User: The target is a PucR C-terminal helix-turn-helix domain-containing protein from Eubacteriales.

Target sequence: MLKSIEGRSDLIAKEIQVLAAHDKEKGTQYCETLYHYLTCCRSLVKTCDALFTHRNTVLYRIRRMQDDFRIPLDDPAVHADLLLGVSLLLFEEKGPDFFLSAVNKTTS

Starting minibinder: MSEEYSPKARLFALLIAAANGNDENAPRLSEEEIDELLDAMGVDDETKEEVKKKIEALQKGEKSGEEVIVEVWKILN

Computed backbone of the complex, before any changes:
Amino acid sequence: MLKSIEGRSDLIAKEIQVLAAHDKEKGTQYCETLYHYLTCCRSLVKTCDALFTHRNTVLYRIRRMQDDFRIPLDDPAVHADLLLGVSLLLFEEKGPDFFLSAVNKTTS
Amino acid sequence: MSEEYSPKARLFALLIAAANGNDENAPRLSEEEIDELLDAMGVDDETKEEVKKKIEALQKGEKSGEEVIVEVWKILN
């Protein structure tokens, strides 16, 4: 239980911070792309739908995250840490409004 | 690395990931860990119980993730 938070790799947290800094400085959507990719079970179709973005753009972002930002998307042992890290950074940068917009499919 | 993140940010990351993750990547919501995070934020016992009730409603499927996230945000801010 406690290990789900404290079992994260410090290196992975650093890589997510670099990704978030890049988004903030350049106006890109890498953290949003990572979040949706992980929450959509790494389904390209669902990720594209969530981002309102073409398949080739999402594929390019995933490739860049792996190659240029060194995000270990191919290591399933760290997917939980990646999701926690990116959720934390998106929340810190955008607050709750991002998550309300992103999951606003459920009407009350 | 984890000490660089506030208890509030850690709590919300847990809630977001639990609400929107899947079987392979969603964290388990430990009552003990939630207590520790709320204590670290310095909230009183009444506030802790209110937040814990909202989190319990999420775990039981009685409320959506966005409902709980918004409600907990309002309580803590």

Reply: Every structure and change in binding discussed here is a computed prediction, not a measurement.

User: What does the binder edit Phe12→Met do?

Reply: The design is predicted to bind far better and becomes the running best. In the binder's first helix, methionine rests against target Phe91, as phenylalanine did, and binder Glu66 gains a hydrogen bond to target Ser101. The flexible side chain may let the surfaces settle together more easily.

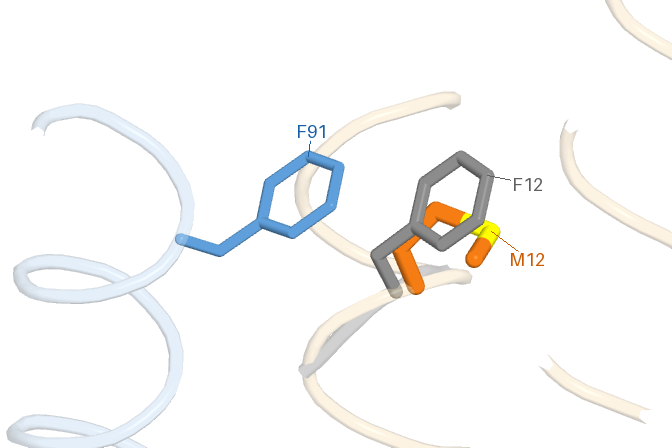
Phe12→Met beside target Phe91, with the old side chain gray, the new one orange and target residues blue. Only one of the repeated predictions is pictured each time, with dashes for its possible hydrogen bonds; the discussion ignores those that don't recur across predictions.

User: And Ala13→Ile, next door?

Reply: It is predicted to bind far worse, with no reliable placement on the target. Alanine sits against target Ser87 and Leu88, where a branched side chain probably lacks room.

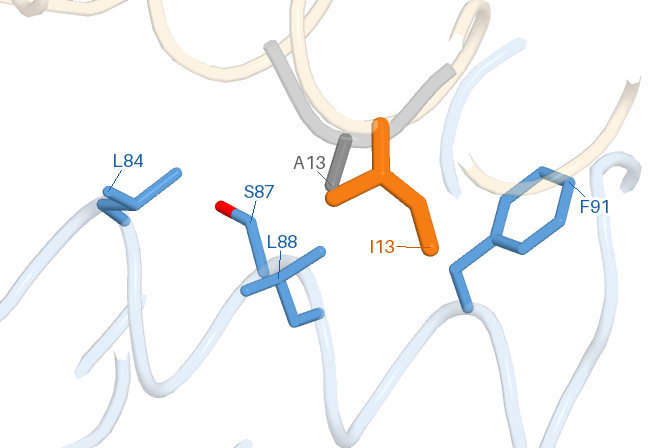
Ala13→Ile with target Leu84, Ser87, Leu88 and Phe91.

User: What about Tyr5→Asn, in the N-terminal loop?

Reply: This one is predicted to bind worse. Tyrosine lies across target Leu88, Leu89 and Glu92. Asparagine keeps Leu88 and hydrogen-bonds to Glu92 but loses Leu89, suggesting that covering the leucines matters more than a polar bond.

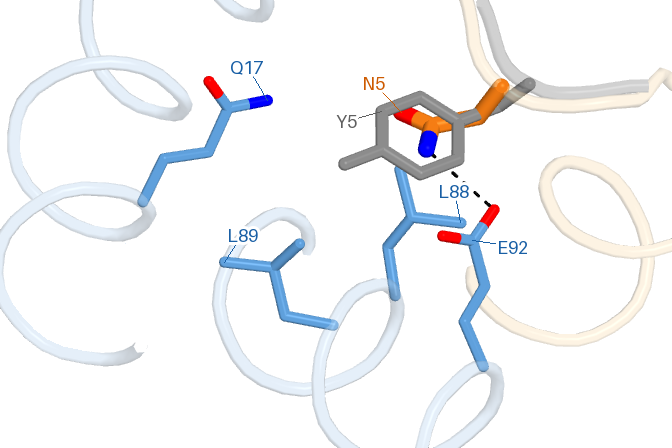
Tyr5→Asn with target Leu88, Leu89 and Glu92.

User: Suppose Glu3→Asp, Arg10→Glu and Asn20→Glu come together?

Reply: The design is predicted to bind far worse, and its position becomes uncertain. In the running best, Glu3 has no lasting contact, Arg10 grazes target Leu88, and Asn20, in the first helix, hydrogen-bonds to target Tyr35. Disturbing that bond could be costly, but no edit is isolated.

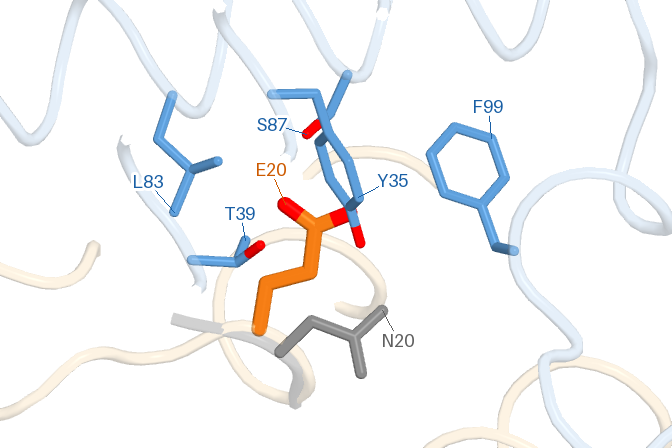
Asn20→Glu laid onto the earlier pose, with target Tyr35, Thr39 and Leu83.

User: How does Asn25→Asp fare?

Reply: It is predicted to bind worse. This loop asparagine hydrogen-bonds to the backbone of target Leu38 and touches His79 and Leu83. Aspartate keeps His79 and forms a salt bridge with target Arg42, but loses the other contacts. It probably misses the amide's ability to donate a hydrogen bond.

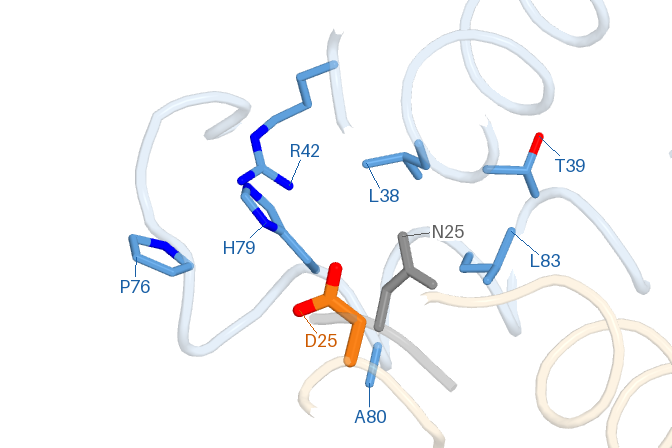
Asn25→Asp with target Leu38, Arg42, His79 and Leu83.

User: What about Glu3→Ile, Ala13→Lys and Asn20→Glu?

Reply: Together they are predicted to bind far worse, leaving no dependable complex. Lysine may crowd target Ser87 and Leu88, as isoleucine seemed to, but the partner of target Tyr35 also changes, so the cause is unresolved.

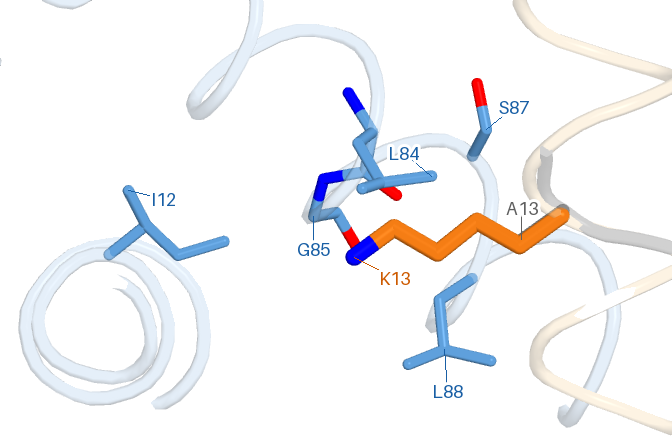
Ala13→Lys laid onto the earlier pose, with target Leu84, Ser87 and Leu88.

User: And Arg10→Gln, Asn20→Gln and Asn22→Asp?

Reply: This design is also predicted to bind far worse, without a clear docking position. Loop residue Asn22 normally hydrogen-bonds to the target's Leu38 backbone and touches Cys41. Aspartate's side chain cannot donate that bond, and glutamine at 20 may overreach target Tyr35, though neither effect is separable.

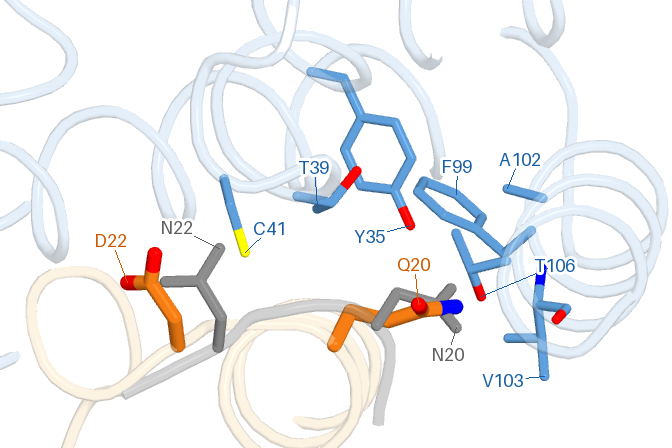
Asn20→Gln and Asn22→Asp with target Tyr35, Thr39 and Cys41.

User: What happens with Leu14→Met, Asn20→Glu and Asn22→Phe?

Reply: The combination is predicted to bind far worse, and its arrangement is unreliable. It alters Leu14's hydrophobic contact with target Leu84 and replaces two hydrogen-bonding asparagines. Any of these could contribute.

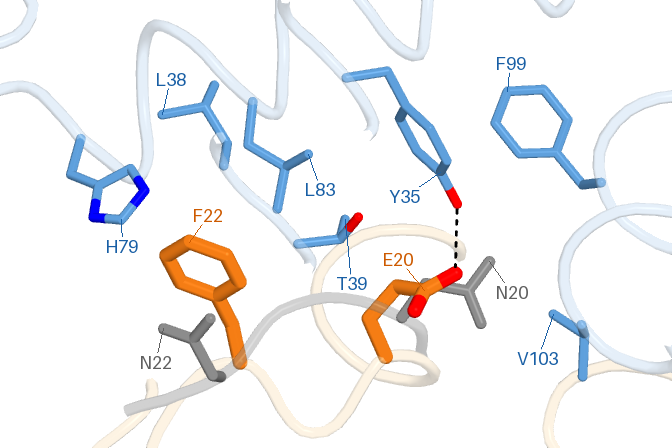
Asn22→Phe and Asn20→Glu with target Tyr35, Leu38 and Leu83.

User: What about Asn25→Glu alone?

Reply: It is predicted to bind far worse, with no trustworthy placement. Like aspartate, glutamate has no side-chain donor for the target's Leu38 backbone, and its extra length may fit poorly beside His79 and Leu83.

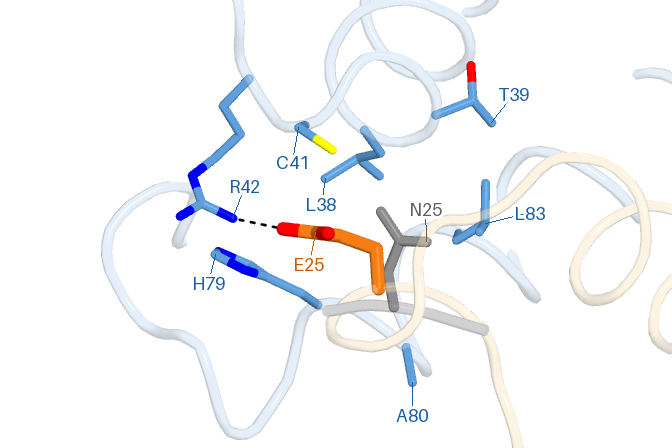
Asn25→Glu with target Leu38, His79 and Leu83.

User: How about Tyr5→Ile, Ala13→Met and Asn20→Ser?

Reply: The design is predicted to bind far worse and finds no convincing fit. It removes the ring over target Leu88 and Leu89, enlarges position 13 and shortens the partner of target Tyr35. Crowding at 13 might suffice, but the edits cannot be judged individually.

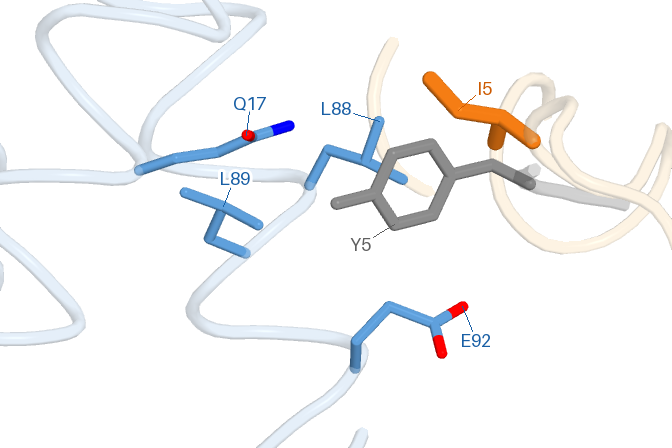
Tyr5→Ile laid onto the earlier pose, with target Leu88, Leu89 and Glu92.

User: And Met1→Ser, Ser2→Tyr and Tyr5→Phe?

Reply: This design is predicted to bind better and becomes the running best. The first two residues previously had no lasting contacts. Now Ser1 brushes target Ser9, Asp10 and Gln17, while Tyr2 rests against target Arg8, Ser9, Ile12 and Leu88. Phe5 keeps the old ring's contacts. The added surface plausibly helps, though the credit belongs to the trio.

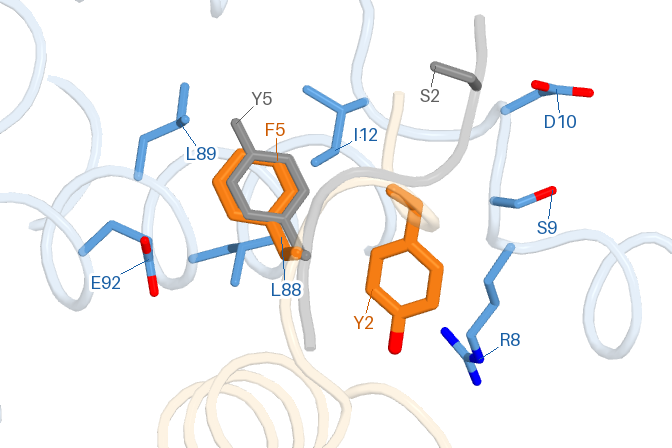
Tyr5→Phe and Ser2→Tyr with target Arg8, Ser9, Ile12, Leu88 and Leu89.

User: What does Val70→Ala do, in the fourth helix?

Reply: It is predicted to bind about equally well, so valine stays. Both side chains reach target Leu100, while binder Ile16 and Glu33 gain contacts with target Ser87 and Ile5, respectively. Valine's extra bulk seems dispensable.

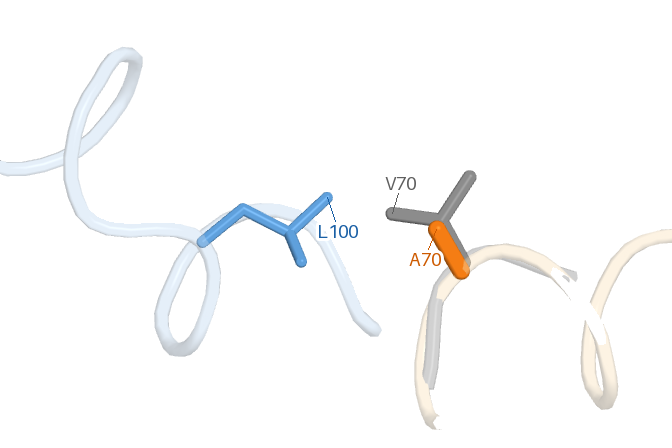
Val70→Ala beside target Leu100.

User: And Ser1→Lys?

Reply: With lysine, the design is predicted to bind worse. It still skims target Ser9 and Gln17 but loses Asp10, despite their opposite charges. Binder Ile69 also loses target Leu100. The long side chain may unsettle the terminus.

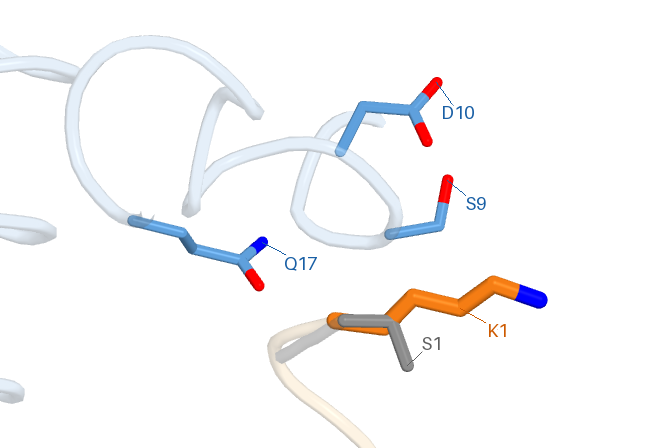
Ser1→Lys with target Ser9, Asp10 and Gln17.

User: What about Ala17→Tyr, in the first helix?

Reply: It is predicted to bind far worse, with no credible bound position. Alanine nestles against target Leu83 and Leu84, and a ring there would probably push the helices apart.

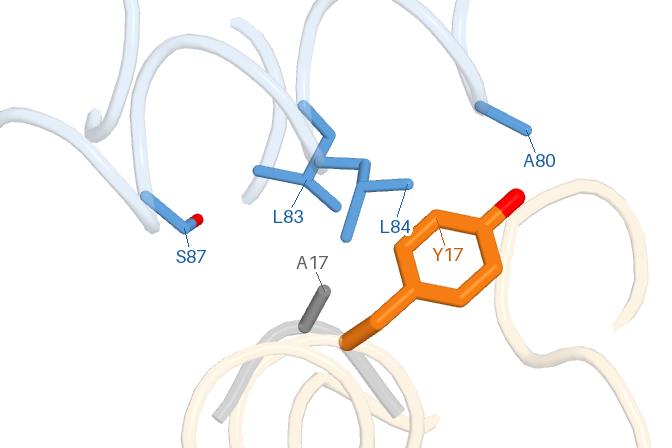
Ala17→Tyr with target Ala80, Leu83, Leu84 and Ser87.

User: How does Glu33→Arg fare, in the second helix?

Reply: The design is predicted to bind better and becomes the running best. Glutamate's salt bridge with target Arg8 disappears, and arginine only grazes target Leu84, which hardly explains the gain. A subtle repositioning might: binder Tyr2 gains contact with target Ala13, Phe5 with target Gln17, and binder Ala13 with target Ser87.

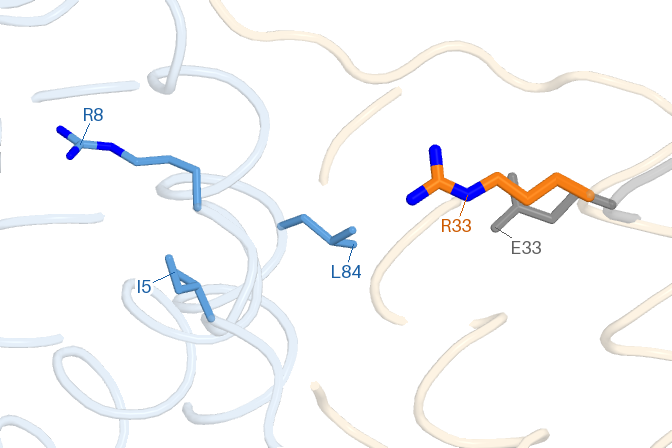
Glu33→Arg with target Ile5, Arg8 and Leu84.

User: And Ser1→Arg?

Reply: It is predicted to bind worse. In the running best, Ser1's backbone hydrogen-bonds to target Asp10. Arginine loses that bond and just brushes target Gln17, while Tyr2 and Phe5 lose their newly gained contacts. As with lysine, a long, positive side chain seems to displace the terminus.

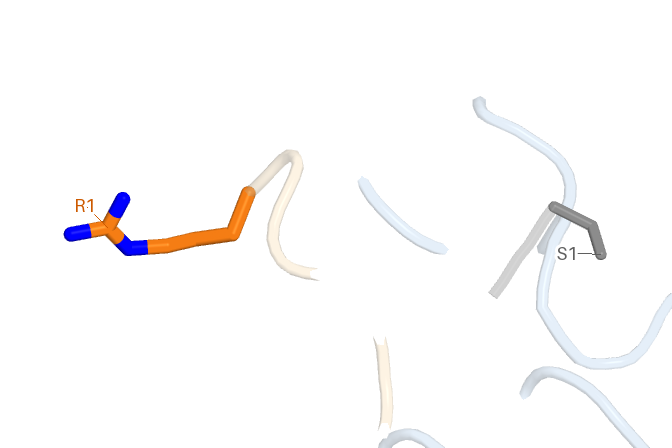
Ser1→Arg, with the old binder laid onto the new pose and no target residue close enough to draw.

User: Which design is best overall?

Reply: The one carrying Met1→Ser, Ser2→Tyr, Tyr5→Phe, Phe12→Met and Glu33→Arg. It is predicted to bind far better than the start, with a confidently modelled interface.

Its sequence: SYEEFSPKARLMALLIAAANGNDENAPRLSEERIDELLDAMGVDDETKEEVKKKIEALQKGEKSGEEVIVEVWKILN

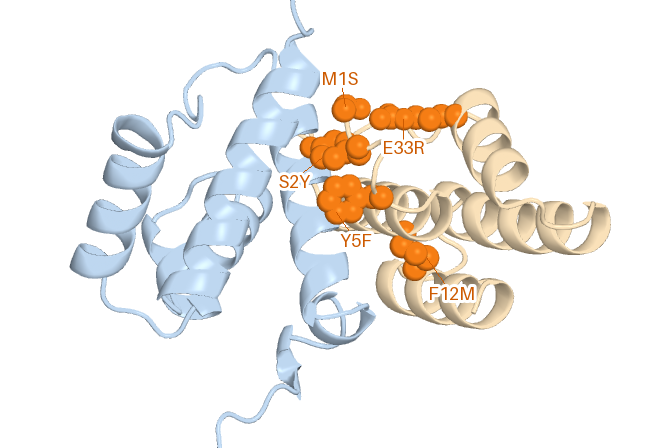
The whole final complex, with the target pale blue, the binder pale orange and side chains that differ from the start as orange spheres.

User: What does this target want from a binder?

Reply: The predictions favor a helix fitted closely against the target's hydrophobic Leu83, Leu84, Leu88 and Phe91. Binder positions 13 and 17 suit alanine, and 12 prefers methionine to phenylalanine. Leu14, Ile16 and Trp73 add hydrophobic contacts, though none is varied alone, while position 70 accepts valine or alanine.

Beside this patch, the predictions favor keeping Asn20 bonded to target Tyr35, and Asn22 and Asn25 to the target's Leu38 backbone. Only Asn25 has support from single edits. At the N-terminus, they favor serine at 1 together with aromatic rings at 2 and 5, both covering target Leu88.

They argue against bulk at 13 or 17, acids at 25, asparagine at 5, and lysine or arginine at 1. Nor is a salt bridge automatically useful: predicted binding worsens with one gained at 25 and improves when arginine at 33 gives one up.